The target is acyl carrier protein from Actinomycetes.

Target sequence: MWDEPFEQLLRKHLSLLEDGDVITAETSLRDFGLDSLGVVELLSSLEQTYGVRFVDDALHLDNFATPGVLWDTLAAMRSPAG

Starting nanobody, numbered sequentially along the chain: QVQLQESGGGLVQAGGSLRLSCAASGSSIIFDVMDWDRQAPGKQRELVATIYSEGLKLYADSVKGRFTISRDNAKNTVYLQMNSLKPEDTAVYYCNAGNREYNSGNPAYWGQGTQVTVSS

Modelled complex:
Amino acid sequence: MWDEPFEQLLRKHLSLLEDGDVITAETSLRDFGLDSLGVVELLSSLEQTYGVRFVDDALHLDNFATPGVLWDTLAAMRSPAG
Amino acid sequence: QVQLQESGGGLVQAGGSLRLSCAASGSSIIFDVMDWDRQAPGKQRELVATIYSEGLKLYADSVKGRFTISRDNAKNTVYLQMNSLKPEDTAVYYCNAGNREYNSGNPAYWGQGTQVTVSS
Repeated sequence: MWDEPFEQLLRKHLSLLEDGDVITAETSLRDFGLDSLGVVELLSSLEQTYGVRFVDDALHLDNFATPGVLWDTLAAMRSPAG
Repeated sequence: QVQLQESGGGLVQAGGSLRLSCAASGSSIIFDVMDWDRQAPGKQRELVATIYSEGLKLYADSVKGRFTISRDNAKNTVYLQMNSLKPEDTAVYYCNAGNREYNSGNPAYWGQGTQVTVSS
């Protein structure tokens, strides 16, 4: 669903996630340790890694609720510029 | 010995407005992040709005367009302007504050909460 750099960034910022845990599109990021400081750090890391800037509709707390929603938000910003 | 004190809660009719304040005392530190959370009876605590020292603001979808978070760093105070209130906004509202150096997933400081009740 998402690429390996995205997976690695999630694991880095999910402090309560254990090595054997599986991250799914429905995993609650907050339940696995993503607090408000973690949100801004993850947001910054995503901007740096993917060359995007979170603006307007992308700047919603709900976009950081699950990996599925966050990845869809990120993918929308990287395309559909053709 | 940082202490957070919320105020401004109360009873209001649907469609009304309230302004919550949260003052931090016991430190002159400018916090990297200050938040408003809320907890309705029988529900889990929910992050409603957050504001960072650099000025970035984030909102939950349920309150975007109706609530505005702001901060006054000189007073170490965060505000939540709540407009167009709905009965589903009824909850105890908590503020909290943290710094990047404590990136452990735990808020460093929490207030006691202020009750907001929106009647239909």

All structures here are computer models, and their effects on binding are predicted rather than measured.

## Mutant 1

Problem: If we introduce Y52F+N103M+S104D, should we expect the binder to improve?

Solution: No, expect a decline. Binder Y52, in CDR2, hydrogen-bonds to the target's S36 backbone and packs against target S36 and V40, while binder N103 and S104 make only glancing contact. The mutant cannot be placed reliably. Losing the tyrosine hydroxyl may matter, but three swaps share the result. The starting design remains the parent, the best so far.

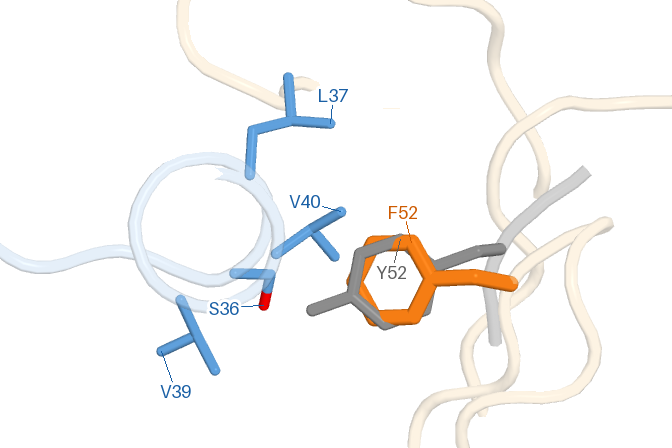
Y52F beside target S36, L37, V39 and V40, with the old side chain gray, the new one orange and target residues blue. Dashes in these pictures mark polar contacts in a single prediction; the text goes by what most predictions agree on, which may be fewer bonds.

## Mutant 2

Problem: Would L56D+L58P bind less well than the parent?

Solution: Yes, it is predicted to bind less well. Both CDR2 leucines rest against target L59, and binder L58 also meets target L61. No dependable pose emerges, plausibly because aspartate puts charge against a greasy surface and proline distorts the backbone.

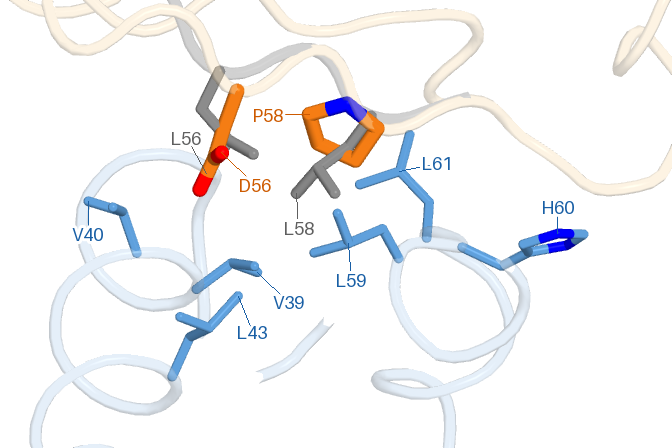
L56D+L58P laid onto the parent's pose, near target L43, L59 and L61.

## Mutant 3

Problem: Does T50R+G98D+N106G improve binding, or is it a liability?

Solution: It's a predicted liability. Binder T50 only grazes target S36 and L61, while binder G98 and N106 brush target L37 and D35, respectively. The mutant's placement is uncertain, and these faint contacts do not explain the decline.

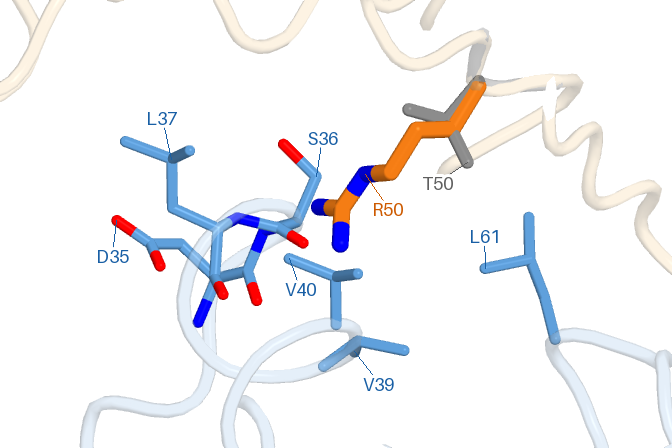
T50R laid onto the parent's pose, near target S36, V39 and L61.

## Mutant 4

Problem: What do you predict G105P does to target engagement?

Solution: Expect no real change. Binder G105, in CDR3, hardly reaches target D35, and proline makes no lasting contact, so little seems to be at stake. The parent stays.

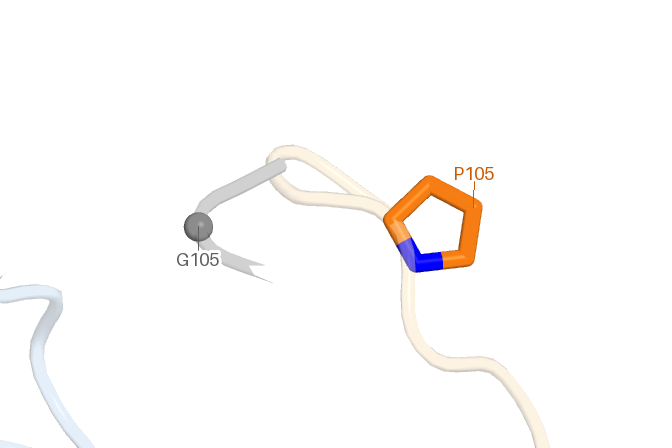
G105P, with the parent laid onto the new pose and no target residue close enough to draw.

## Mutant 5

Problem: What does V33T+Y59F+G105L do to the strength of the complex?

Solution: Nothing notable is predicted. Binder T33 packs against target L37 as the similarly shaped valine does, and binder F59 keeps the backbone-to-backbone hydrogen bond with target L61. Binder L105 adds packing against target D35, but the parent is retained.

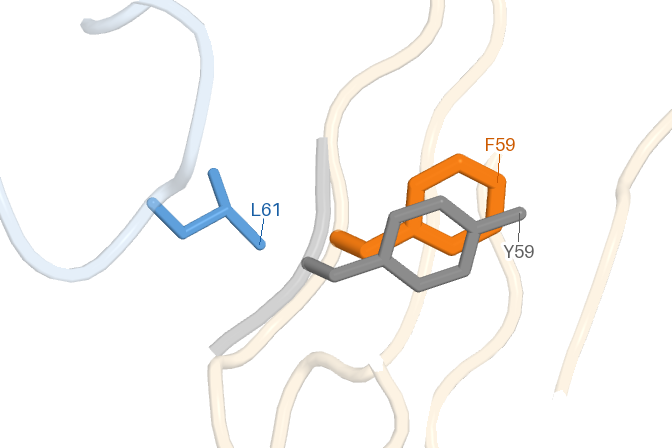
Y59F beside target L61.

## Mutant 6

Problem: Any binding penalty from Y59Q?

Solution: Yes, a penalty is predicted. Binder Y59 bonds to target L61 through its backbone, which glutamine could also do, yet the mutant finds no convincing pose. Since phenylalanine is tolerated in mutant 5, the ring may help hold that backbone in place.

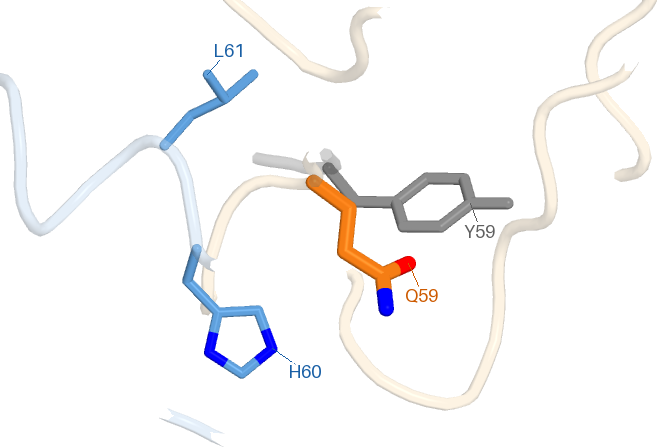
Y59Q beside target H60 and L61.

## Mutant 7

Problem: Should we expect D35K+Y52V+R100D to improve the binder?

Solution: No, expect a decline. Binder D35 and Y52 both hydrogen-bond to target S36, while binder R100 skims target L37 and V40. The mutant has no trustworthy pose. Replacing both of the serine's partners, one with a reversed charge, is a plausible cause.

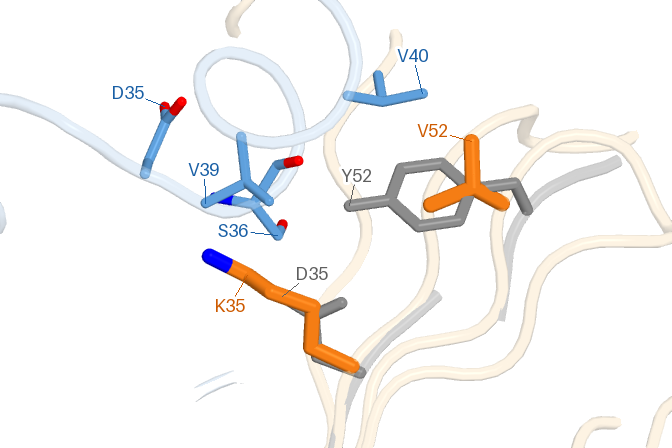
D35K+Y52V laid onto the parent's pose, near target D35, S36 and V40.

## Mutant 8

Problem: Would D35S+Y59H+G98D bind less well than the parent?

Solution: Yes, weaker binding is expected. The swaps shorten a hydrogen-bond partner of target S36, change the ring on the residue bonded to target L61, and put charge near target L37. Any of these could account for the uncertain pose.

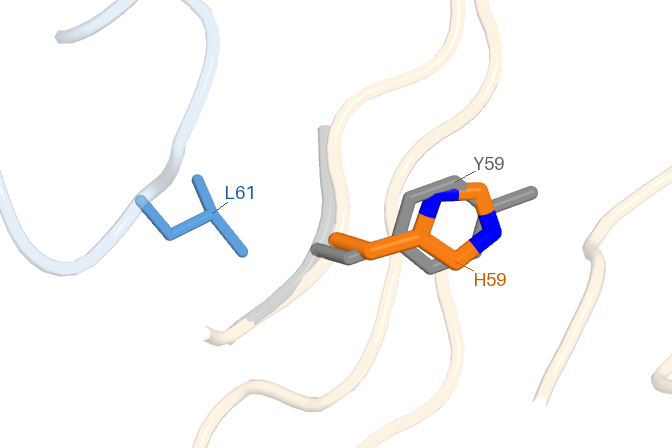
Y59H beside target L61.

## Mutant 9

Problem: Does Y52N+N99R improve binding, or is it a liability?

Solution: It improves predicted binding and becomes the parent. The smaller binder N52 keeps contact with target V40 but gives up the bond to the target's S36 backbone. Binder R99, like the asparagine before it, only grazes target L37, while binder D32 now packs against that leucine. The interface may settle differently, though neither swap can be credited alone.

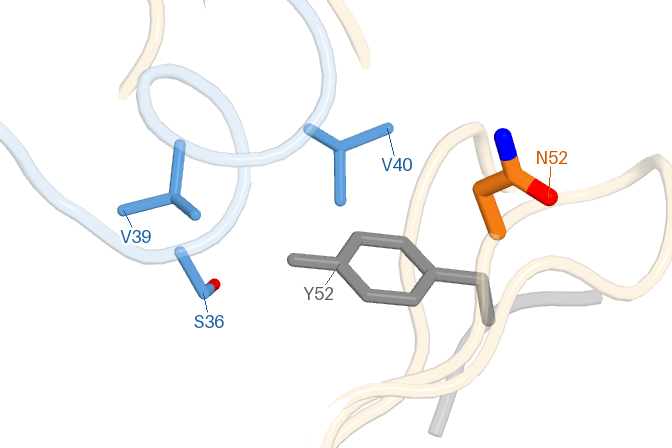
Y52N beside target S36, V39 and V40.

## Mutant 10

Problem: What consequence do you predict from D32I+L58V+Y59I?

Solution: Expect far weaker engagement. In the parent, binder D32 meets target L37, binder L58 nestles among target L43, L59, L61 and F64, and binder Y59 supplies the backbone bond. The mutant cannot be docked with confidence. Valine may be too short for that hydrophobic patch, and losing the neighboring ring may compound the problem.

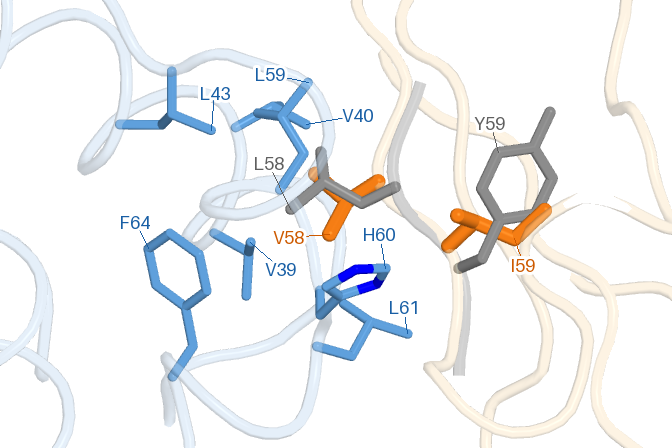
L58V+Y59I beside target L43, L59, L61 and F64.

## Mutant 11

Problem: What does D32H+V33L+Y59T do to the strength of the complex?

Solution: It greatly weakens the modelled complex. Binder D32 and V33 both lie against target L37, where larger side chains may crowd, and binder position 59 again loses its ring. Without a reliable pose, both explanations remain guesses.

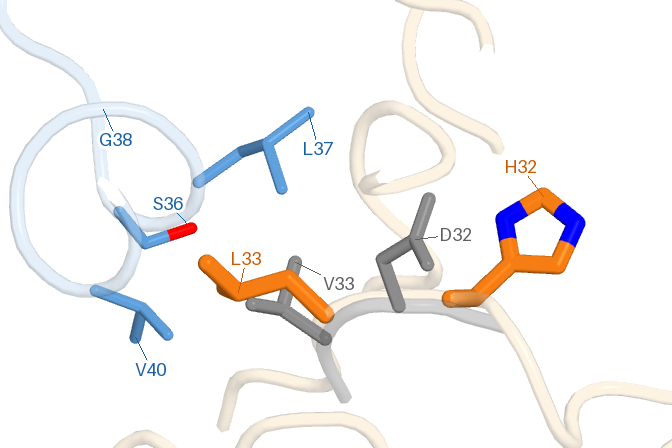
D32H+V33L laid onto the parent's pose, near target S36, L37 and V40.

## Mutant 12

Problem: Any binding penalty from P107R?

Solution: None; it's a predicted bonus, and this becomes the parent. Neither proline nor arginine contacts the target steadily here. However, binder N106 next door gains a hydrogen bond to target D35 and packing against target L37, suggesting that removing proline lets CDR3 rearrange.

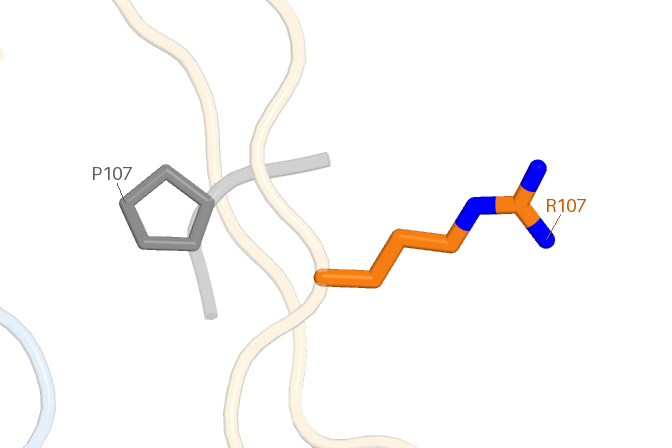
P107R, with the previous parent laid onto the new pose and no target residue close enough to draw.

## Mutant 13

Problem: If we introduce L56W, should we expect improvement?

Solution: No, expect a steep decline. Binder L56 sits against target L43 in this parent, whereas tryptophan yields no credible pose. Both side chains are hydrophobic, so the bulky, rigid indole probably fits poorly.

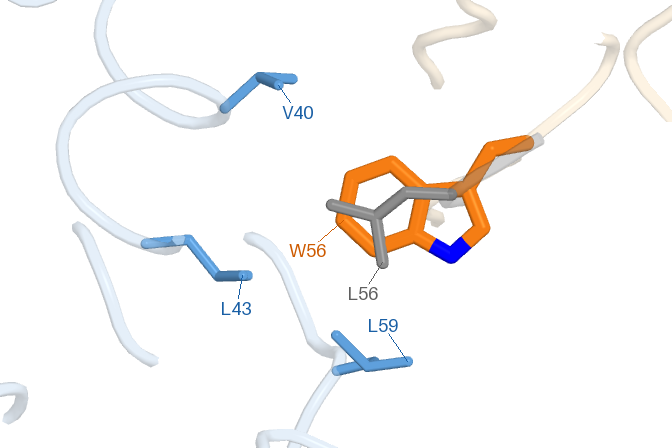
L56W beside target V40, L43 and L59.

## Mutant 14

Problem: Would D35N+L58R+Y59M bind less well than the parent?

Solution: Yes, it is predicted to bind far less well. Arginine brings charge to the leucine's place among target L43, L59, L61 and F64, a likely mismatch. The binder's hydrogen-bond partners for target S36 and L61 change too, so the unresolved pose cannot be blamed on one swap.

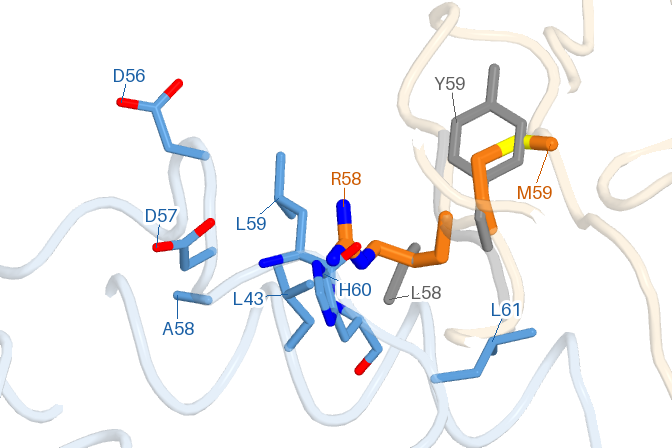
L58R+Y59M laid onto the parent's pose, near target L43, L59 and L61.

## Mutant 15

Problem: Does E54Y+G98L+N106T improve binding, or is it a liability?

Solution: It improves computed binding, and all three swaps carry forward. Binder L98 packs against target D35 and L37, where glycine has no steady contact. Binder T106 only brushes that pair, losing asparagine's hydrogen bond, and binder K64 loses a bond to the target's L59 backbone. Binder position 54 has no steady contact either way. The new packing may outweigh the lost bonds, though no mutant isolates it.

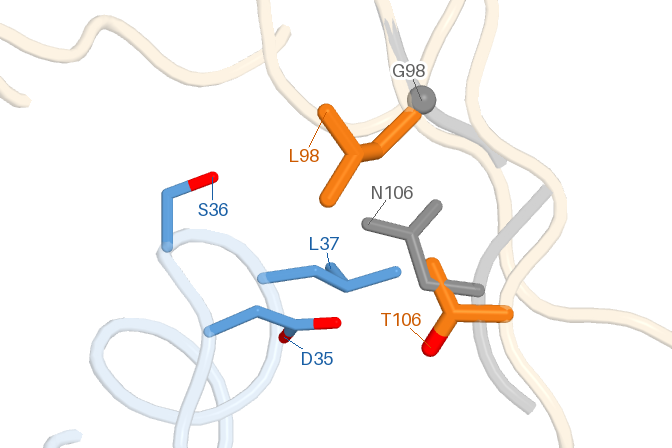
G98L+N106T beside target D35, S36 and L37.

## Mutant 16

Problem: How do you predict K57A+S104G+R107A affects target engagement?

Solution: Expect stronger engagement; this becomes the parent. Binder position 57 only skims target L59 before and after, and binder positions 104 and 107 make no lasting contact. The contacts do not explain the gain.

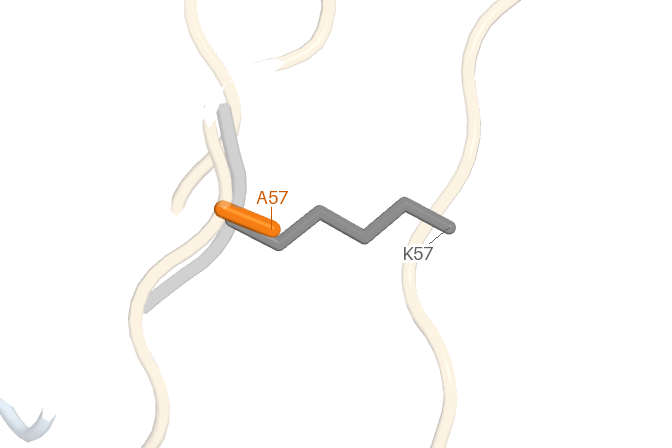
K57A, with no target residue close enough to draw.

## Mutant 17

Problem: What does A57W+R100Y do to the strength of the complex?

Solution: It is predicted to weaken it sharply. In this parent, binder R100 packs against target L37 and forms a salt bridge with target E41, while binder A57 scarcely reaches target L59. The mutant has no settled pose. Tyrosine cannot replace the charge pairing, though tryptophan's bulk may also contribute.

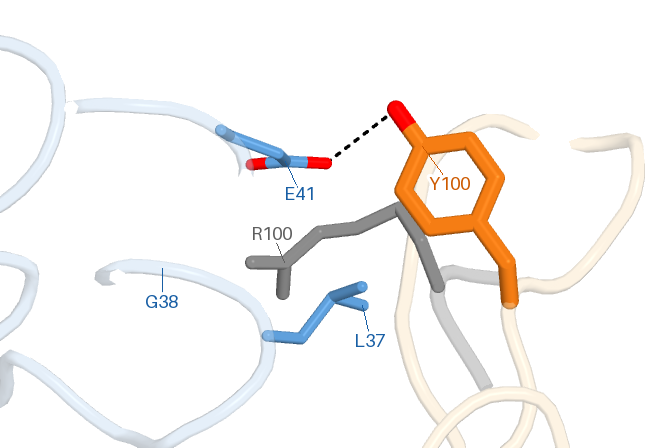
R100Y beside target L37, G38 and E41.

## Mutant 18

Problem: Any binding penalty from N52D+L58M?

Solution: None is predicted, and no bonus either. Binder D52 meets target V40 as asparagine does. Binder M58 keeps target L43, L59, L61 and F64 and adds target V39, suggesting that a flexible hydrophobic chain also suits this patch. The parent stays.

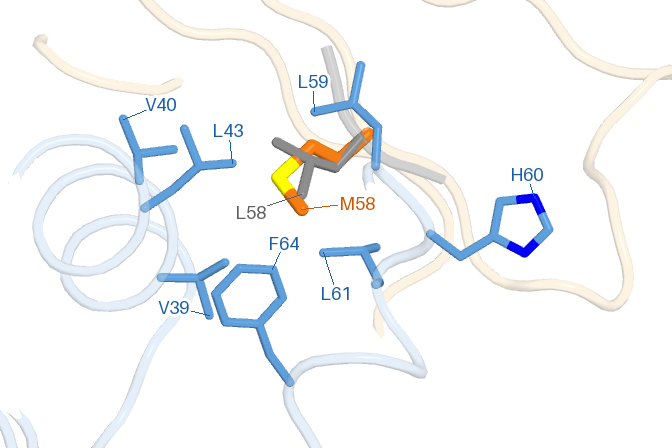
L58M beside target V39, L43, L59, L61 and F64.

## What this target wants

The best design is mutant 16, predicted to bind far better than the starting nanobody. Relative to the start, it carries Y52N+E54Y+K57A+G98L+N99R+S104G+N106T+P107A.

Final sequence: QVQLQESGGGLVQAGGSLRLSCAASGSSIIFDVMDWDRQAPGKQRELVATINSYGLALYADSVKGRFTISRDNAKNTVYLQMNSLKPEDTAVYYCNALRREYNGGTAAYWGQGTQVTVSS

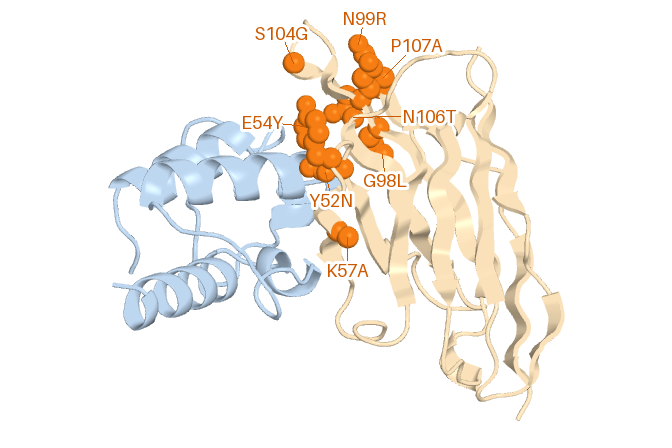
The final complex, with the target pale blue, the binder pale orange and side chains that differ from the start as orange spheres.

The predictions favor leucine or methionine at binder position 58, against target L43, L59, L61 and F64, with leucine alongside at binder 56. They favor tyrosine or phenylalanine at binder 59, whose backbone bonds to target L61. In the binder's framework, L47 meets target S36 and L61, while binder D61 and K64 contact target H60.

Along the target helix starting at S36, the favored design keeps binder D35 as that serine's hydrogen-bond partner and a compact polar residue at binder 52 against target V40. Binder D32, V33, L98 and R100 surround target L37, and the arginine pairs with target E41.

The predictions argue against tryptophan at binder 56 and glutamine at binder 59. Less certainly, because the swaps come in groups, they also disfavor charge at binder 56 or 58, proline or valine at binder 58, and replacing binder D35 or R100.